A tyrosine lies on a strand at the centre of this site on a Caenorhabditis CUB domain-containing protein, with loops carrying more aromatic rings to one side. The binder is a helical minibinder of 67 residues. All structures and outcomes here come from computer prediction, not from measurement.

Target sequence: MMWWKLAVFAAAVFLTETEASTCTCYESGNYTGRSAPISNPYNPDGFSPCYAAPCSYVAYSGDENHIWTRLTFHWGTTTNSGGLIKIFDGTDITGTPIILLNEGENVLSGSTKSQIKSTSSRVTITYSQTGTDSNVFYGVMKAIPPQ

Starting binder: SMTRREKVHLEALRYFMRAGRAMLAAGKKLSPEELESQKELIRELARESGAEEEAEAFVRELEAEAA

Folding the sequences together gives this model.
Amino acid sequence: MMWWKLAVFAAAVFLTETEASTCTCYESGNYTGRSAPISNPYNPDGFSPCYAAPCSYVAYSGDENHIWTRLTFHWGTTTNSGGLIKIFDGTDITGTPIILLNEGENVLSGSTKSQIKSTSSRVTITYSQTGTDSNVFYGVMKAIPPQ
Amino acid sequence: SMTRREKVHLEALRYFMRAGRAMLAAGKKLSPEELESQKELIRELARESGAEEEAEAFVRELEAEAA
């Protein structure tokens, strides 16, 4: 009786998993350097990051004596798609992020939000959205010695 | 040849400049604080990618549109 609904649910799950075939995260995997760009994944087909599994990457400063701060972040085109940026201290994304930016929320250079700090030489940046329309955003963080 | 770090920053820079040009073409005005923040971001990405000439050309576009 319910096998039609299971087939529809499986198709819906498969459709949300199209992010696995059309979803491109910016620099999948790990990144190492003193400056980490934060931009939405390049996707020549015009799709944003995946709904069911947010795009994420780890930025390593390359040196345990450098932590992450000095965030500058801007949304360009926004689409009311529930865009959400989180930056986590270290590699554990199950806790509270050190910053959470809703769609349209900028962090200007020199602002108080720009001065957030990690305690780890690694941060994990995640992006997710609930809608299907592409957002545009761009930012950078810097790794510096602890002050 | 470019390192991976340099390529990542160059891709981000060019994506930012494309988005910025689209924003200017749509007539969006930047506050002075937004303009300075955008310029700092562009220059940071350019420094990390070696594309300073390309980035300064775009900074001049931003400044001209803000005037």
């Amino acid at each position: 009786m319910m096998w039609w609904k299971l087939a529809v649910f499986a198709a819906a799950v498969f459709l949300t998993e199209t992010e696995a075939s059309t979803c491109t995260c910016y620099e999948s995997g790990n990144y190492t350097g003193r400056s980490a760009p934060i931009s939405n994944p390049y996707n020549p087909d015009g799709f944003s990051p995946c709904y069911a599994a947010p795009c994420s990457y780890v930025a390593y400063s390359g040196d345990e004596n450098h932590i992450w701060t000095r965030l500058t972040f801007h949304w360009g085109t926004t689409t009311n798609s529930g865009g959400l940026i989180k930056i986590f201290d270290g590699t554990d994304i199950t806790g509270t992020p050190i910053i959470l930016l809703n769609e349209g929320e900028n962090v200007l250079s020199g602002s108080t939000k720009s001065q957030i700090k990690s305690t780890s030489s690694r941060v994990t940046i995640t992006y997710s959205q609930t809608g299907t329309d592409s957002n545009v955003f761009y930012g950078v963080m810097k790794a510096i010695p602890p002050q | 040849s470019m390192t991976r770090r340099e390529k990542v920053h160059l891709e981000a820079l060019r994506y930012f400049m494309r988005a910025g040009r689209a924003m200017l073409a749509a007539g969006k005005k930047l506050s002075p604080e937004e303009l300075e923040s955008q310029k700092e971001l562009i220059r940071e990405l350019a420094r990390e990618s070696g594309a300073e000439e390309e980035a300064e050309a775009f900074v001049r576009e931003l400044e001209a549109e803000a005037a």

That tyrosine is target Y138, and both of the binder's first two helices reach it. On helix 1, V8 and A12 rest on target Y26 and P37, H9 hydrogen-bonds to target S35, and F16 covers Y138. On helix 2, S37 hydrogen-bonds to target H74 and S109, while L41 lies across target T72, Y138, G139 and V140.

Each round edits the parent sequence, meaning the best design so far, and is compared with it. Swaps always name binder residues.

## Round 1

The R5->F/Y15->H variant should bind about as well as the parent sequence, which stays in place. F5 gains a contact with target Y31. H15 leaves target N40 and V136 for Y42 and the F47 loop, hydrogen-bonding to the F47 backbone. Binder H9 and Q38 each lose a hydrogen bond, so gains and losses may cancel.

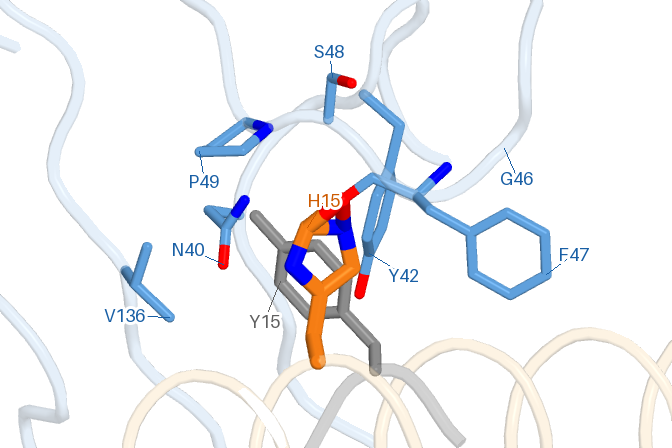
Y15->H near target N40, Y42 and F47, with the old side chain gray, the new one orange and target residues blue. Dashes in these pictures mark polar contacts in a single prediction; some don't hold up in repeat predictions, and the text doesn't count them.

## Round 2

With E11->W/F16->L, engagement with the target likely fades. E11 only grazes target Y26, whereas F16 rests on target Y138. The variant has no reliable placement, leaving open whether the added bulk or the lost ring is responsible.

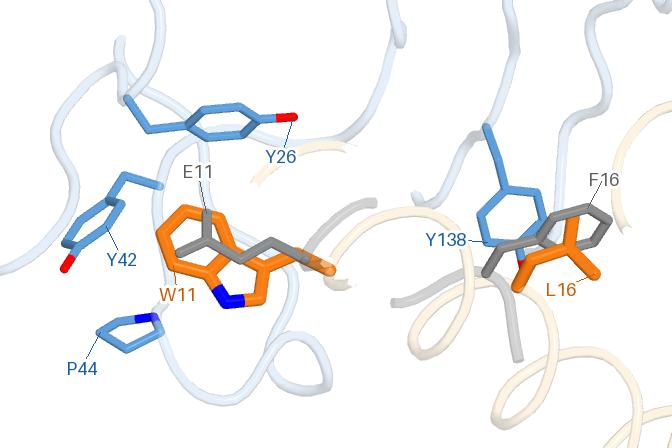
E11->W/F16->L near target Y26, Y42 and Y138.

## Round 3

All told, Y15->F/F16->I/E33->Q/E34->K is predicted to bind far more weakly. It removes the Y15 hydroxyl, a likely partner for target N40, and the ring against target Y138, and makes the edge of helix 2 more positive. No trustworthy pose emerges to separate these effects.

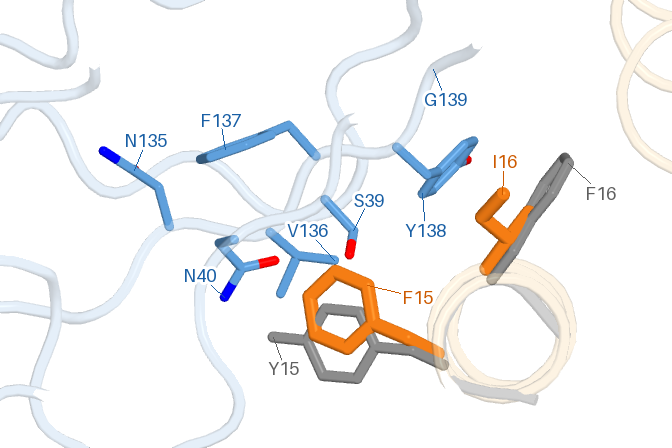
Y15->F/F16->I overlaid on the earlier pose, near target N40 and Y138.

## Round 4

If the binder takes S37->L/E44->Y, it is expected to bind much less strongly. Its placement becomes uncertain. Leucine cannot supply serine's side-chain hydrogen bonding near target H74 and S109, and tyrosine cannot form the E44 salt bridge to target K142. Either loss could matter.

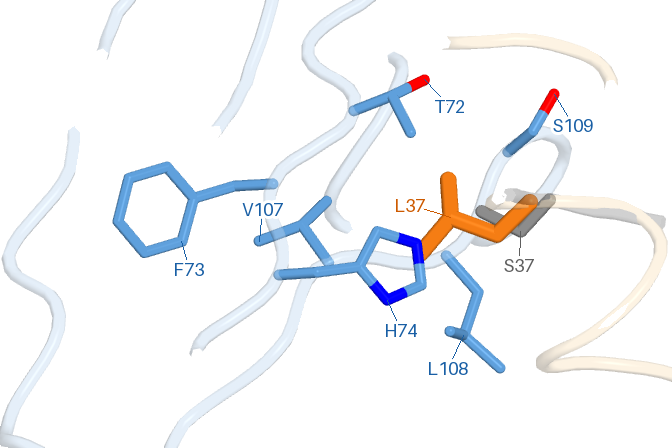
S37->L overlaid on the earlier pose, near target H74, L108 and S109.

## Round 5

V8->R/F16->L/E40->S/E44->P likely makes a far poorer binder. No dependable complex is predicted. Arginine brings a long charged chain to the target Y26/P37 surface, proline probably disrupts helix 2, and the side chains touching target Y138 and S109 both shrink.

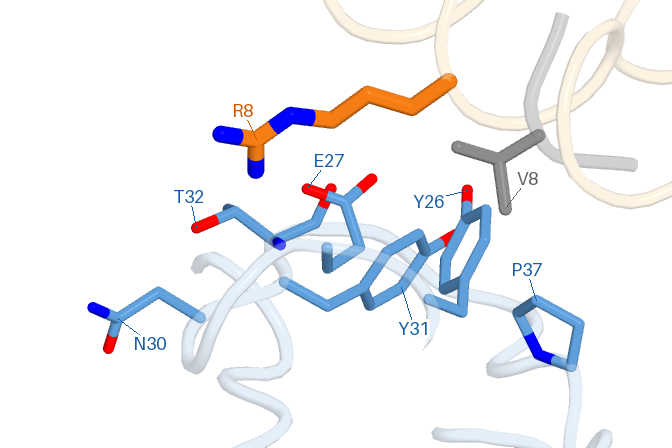
V8->R near target Y26, Y31 and P37.

## Round 6

The computed result for R5->F/E11->R is tighter binding, and this becomes the parent sequence. Both positions previously just brushed the target. F5 now lies against target G33 and S35, R11 reaches target Y42, and binder Y15 and R18 pick up target F47. Arginine suits aromatic faces, and R5->F brought no net gain in round 1, so R11 may contribute more, though neither swap is tested alone.

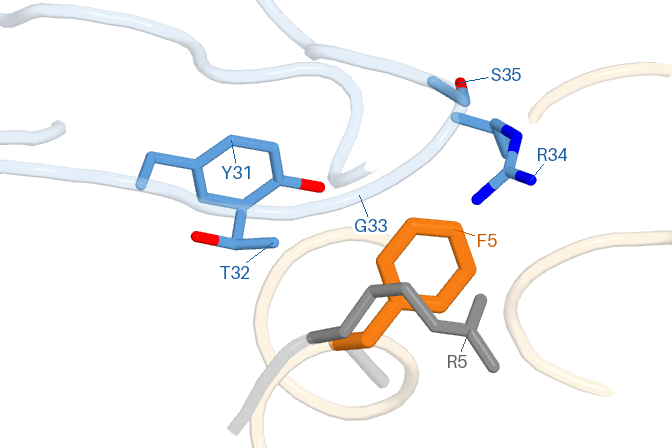
R5->F near target Y31, G33 and S35.

## Round 7

The R4->T/H9->K/Y15->Q/R18->M variant should bind less tightly than the parent sequence. T4 loses the salt bridge to target E27, K9 gives up the hydrogen bonds to target S35, and M18 leaves target F47. Q15 trades its bond to target N40 for one to the F47 backbone, which apparently does not compensate.

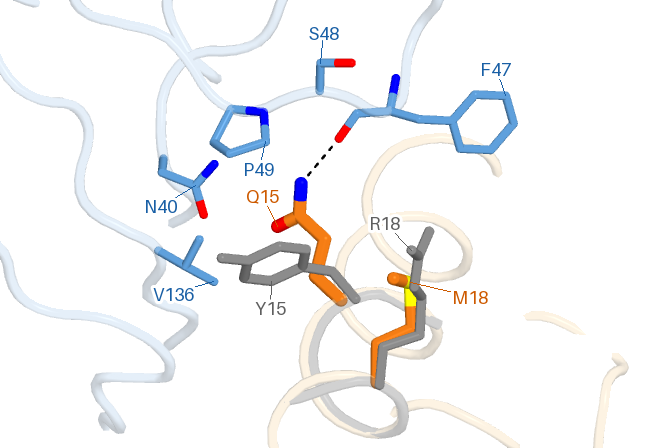
Y15->Q/R18->M near target N40, F47 and V136, with the old binder overlaid on the new pose.

## Round 8

Under V8->Q/Y15->E, predicted engagement weakens. Q8 keeps target Y26 and hydrogen-bonds to target Y42, while E15 moves from target N40 and F47 to P49 and V136, nonpolar neighbours ill suited to a carboxylate. The binder shifts, and its H9 loses both bonds to target S35.

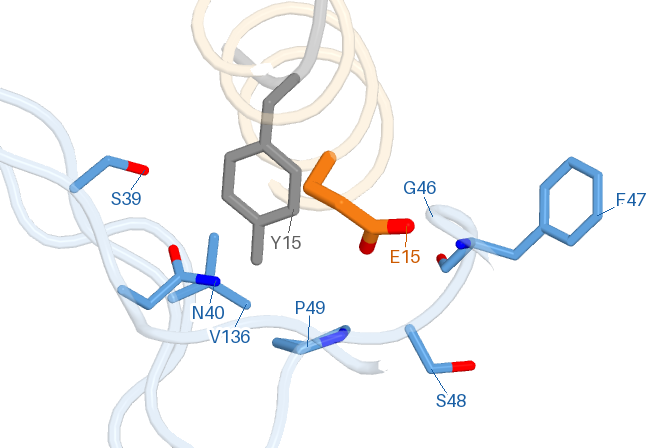
Y15->E near target N40, F47, P49 and V136.

## Round 9

On balance, E34->Q/L41->A binds more weakly in the prediction. E34 is peripheral, but L41 spans four target residues, and A41 touches only target H74. The binder slides, bringing its F16 onto target H74 and W75. Losing leucine's nonpolar bulk is the likelier cause.

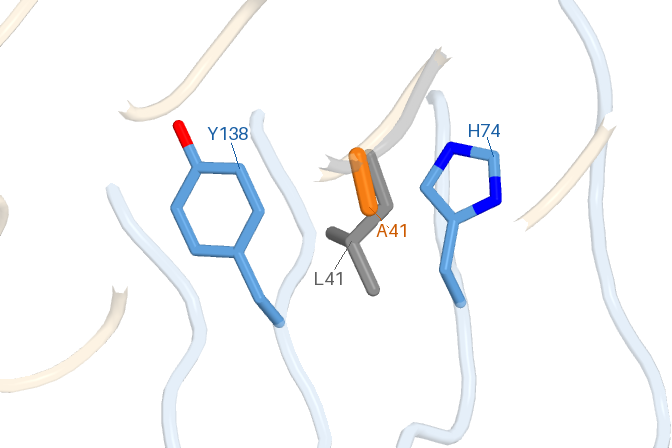
L41->A near target H74 and Y138, with the old binder overlaid on the new pose.

## Round 10

Edited by R4->Q/R14->K/R18->Q/R47->E, the binder is expected to hold less strongly. Q4 cannot form the salt bridge to target E27, and positions 14 and 18 lose touch with target F47. E47 removes a like charge near target K142 but makes no lasting contact of its own.

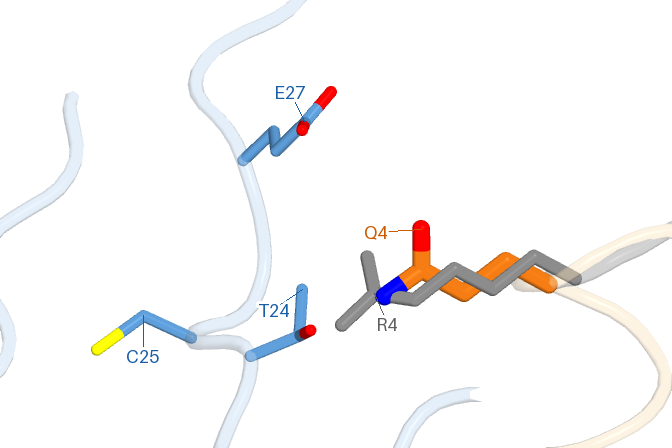
R4->Q near target C25 and E27, with the old binder overlaid on the new pose.

## Round 11

R4->L/H9->Y likely gives a poorer binder than the parent sequence. L4 disengages from target E27. Y9 still covers target S35 and P37 but keeps only the backbone hydrogen bond to S35. Binder V8 loses its bond to target Y26 and A12 leaves target P37, perhaps because the larger ring nudges helix 1.

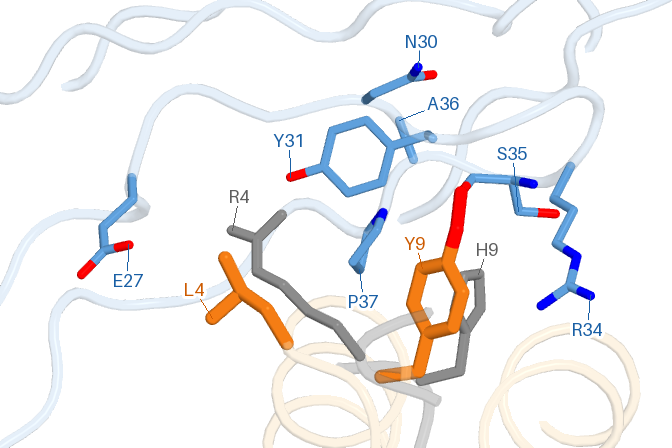
H9->Y/R4->L near target E27, S35 and P37.

## Round 12

Weaker binding is computed for Y15->H/F16->L/M23->L/R47->L. H15 exchanges target N40 for Y42 and the F47 backbone. L16 and L23 retain target Y138 and G76 respectively, and L47 makes no stable contact. Binder V8 loses its bond to target Y26, but the contacts single out no swap.

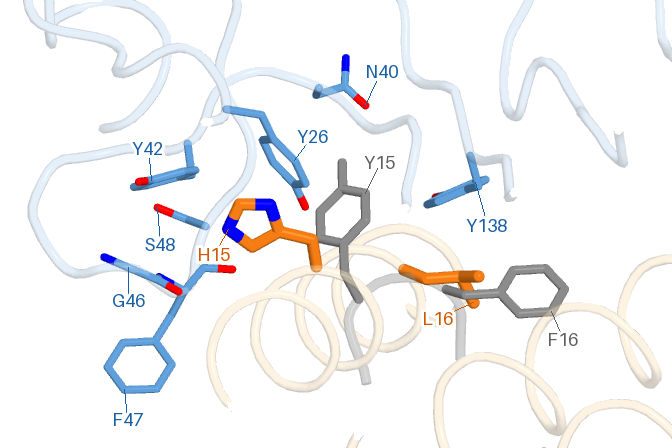
Y15->H/F16->L near target Y42, F47 and Y138.

## Round 13

The F5->W/E40->K variant should bind less tightly. W5 keeps target G33 and trades S35 for Y31. K40 loses glutamate's hydrogen bond to target S109, plausibly because lysine cannot accept one, and binder V8 again loses its bond to target Y26.

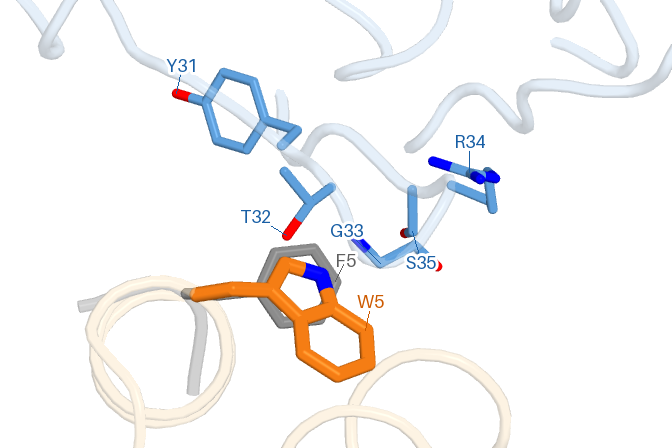
F5->W near target Y31, G33 and S35.

## Round 14

With M23->V/E44->L/L45->E/E48->Y, engagement likely falls sharply. The model cannot place this variant with confidence. The swaps remove two acids near target K142, including the E48 salt bridge, and put a charge where L45 touches nonpolar target V140, a probable mismatch on both counts.

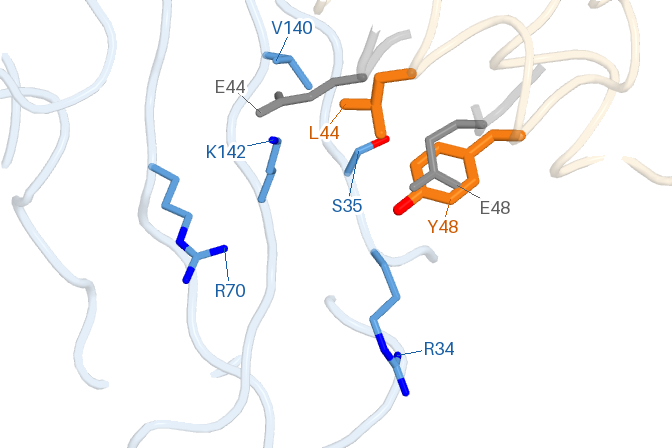
E44->L/E48->Y near target S35, V140 and K142.

## Round 15

Overall, R4->M/F5->A/Y15->R/E44->D is predicted to bind more strongly, and it becomes the parent sequence. R15 lies against target Y42 and F47 and hydrogen-bonds to the target G46 backbone. The other swaps shed contacts: M4 loses target E27, A5 only skims target Y31, and D44 loosens from target V140. Arginine's fit to the aromatic loop is a plausible explanation, though it is not isolated.

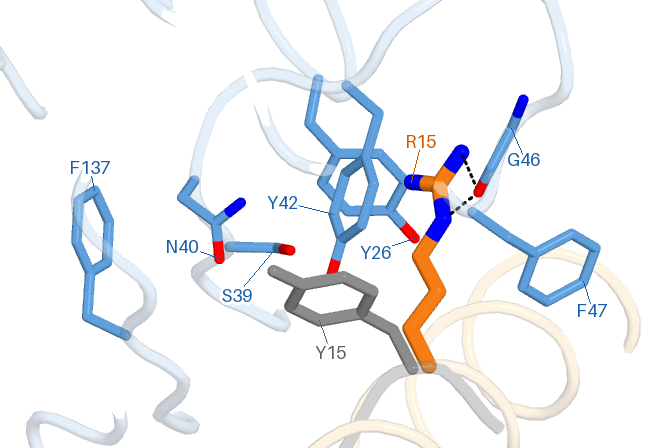
Y15->R near target Y42, G46 and F47.

## Round 16

Given M23->Q/E34->A, the binder is expected to bind much less strongly. Position 23 trades faint contacts with target G76 and Y138 for equally faint ones with T77 and V136. A34 loses touch with the target, and binder S37 stops packing against target S109. These small changes do not explain so large a drop.

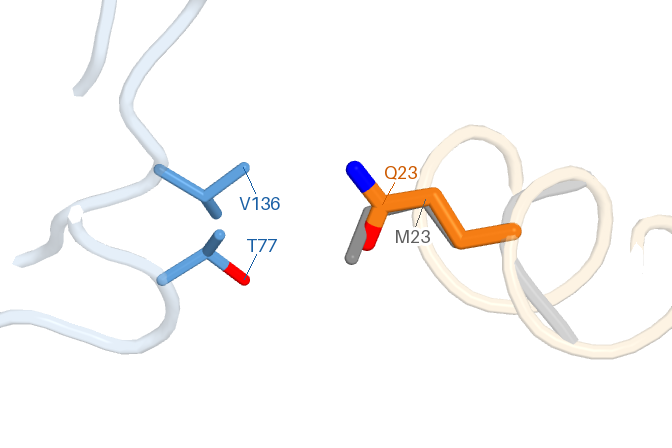
M23->Q near target T77 and V136, with the old binder overlaid on the new pose.

## Round 17

F16->T/L41->Y likely yields a far poorer binder. No credible pose remains. Both positions rest on target Y138 in the parent sequence; threonine may cover too little of it, and tyrosine may be too large for leucine's place.

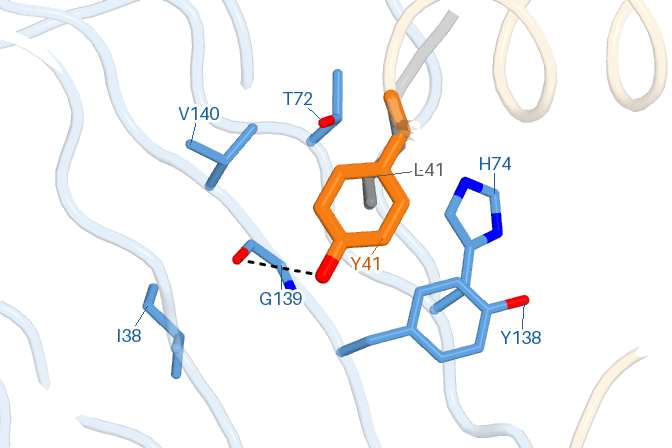
L41->Y near target T72, Y138 and V140.

## Round 18

For V8->Q/A12->V, the computed outcome is tighter binding, and both swaps are carried forward. Where A12 touches only target P37, the larger V12 also reaches target Y26 and S39. Q8 leaves target E27, Y31 and P37 and rests on Y26. Since Q8 also appears in the weaker round 8 variant, better filling by valine is the likelier reason.

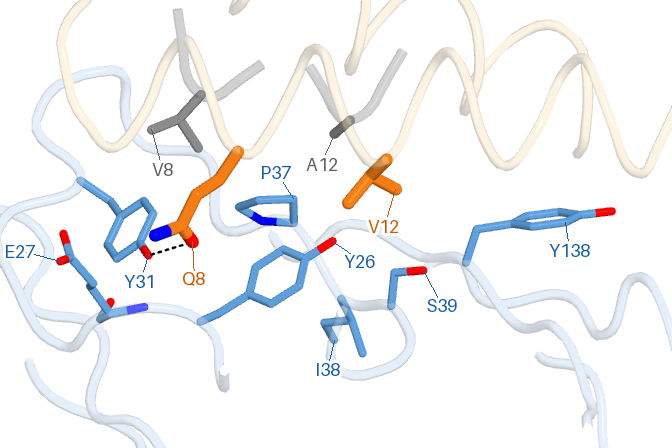
V8->Q/A12->V near target Y26, P37 and S39.

## Round 19

The Q8->M/V12->W/R14->H/E34->L variant should bind far less tightly. The binder adopts a different pose. W12 keeps target Y26 but abandons P37 and S39 for Y31, suggesting that it overfills valine's space. M8 and H14 lose target Y26 and F47 respectively, while L34 gains target T72 and H74.

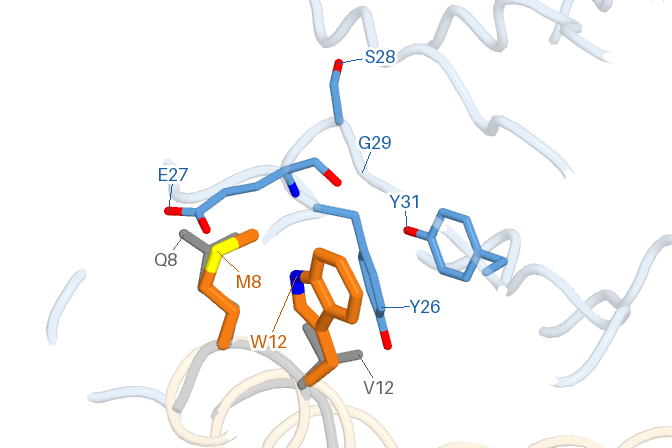
V12->W/Q8->M near target Y26 and Y31, with the old binder overlaid on the new pose.

## What the predictions favor

The best design comes from round 18 and carries R4->M/R5->A/V8->Q/E11->R/A12->V/Y15->R/E44->D relative to the start. Its modelled interface is confident, and it is predicted to bind far better than the starting binder.

Final binder: SMTMAEKQHLRVLRRFMRAGRAMLAAGKKLSPEELESQKELIRDLARESGAEEEAEAFVRELEAEAA

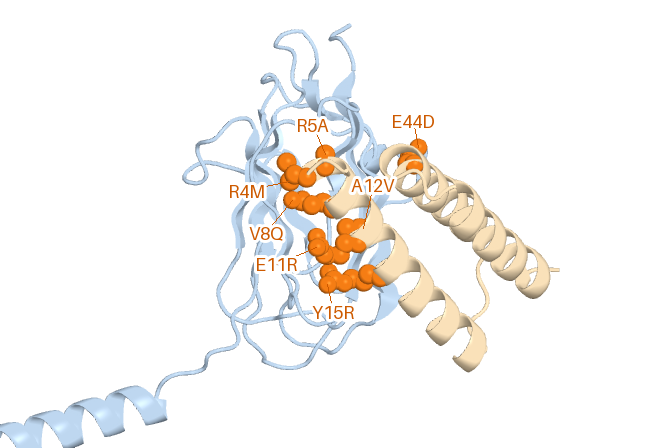
The final complex, with the target pale blue, the binder pale orange and side chains that differ from the start as orange spheres.

The predictions favor a nonpolar centre: binder F16 and L41 on target Y138, L45 on target V140, and a modest side chain such as V12 between target Y26, P37 and S39. Every variant replacing F16 or L41 fares worse, though always with other swaps present.

Along helix 1 they favor arginines beside the target's aromatic loop, with R11 on Y42 and R14 and R18 on F47. In the final model, binder R15 hydrogen-bonds to target S39 and the N40 and F47 backbones. Polar anchors complete the interface: binder H9 on target S35, S37 on target H74 and S109, E40 on target S109, and acids at 44 and 48 near target K142.

The salt bridge at binder position 4 and the ring at 5 appear dispensable. The predictions argue against large rings at 12 or 41, alanine at 41, proline in helix 2, and stripping the acids near target K142. Binder M23 and E34 are also best left together as they are, despite their slight contacts.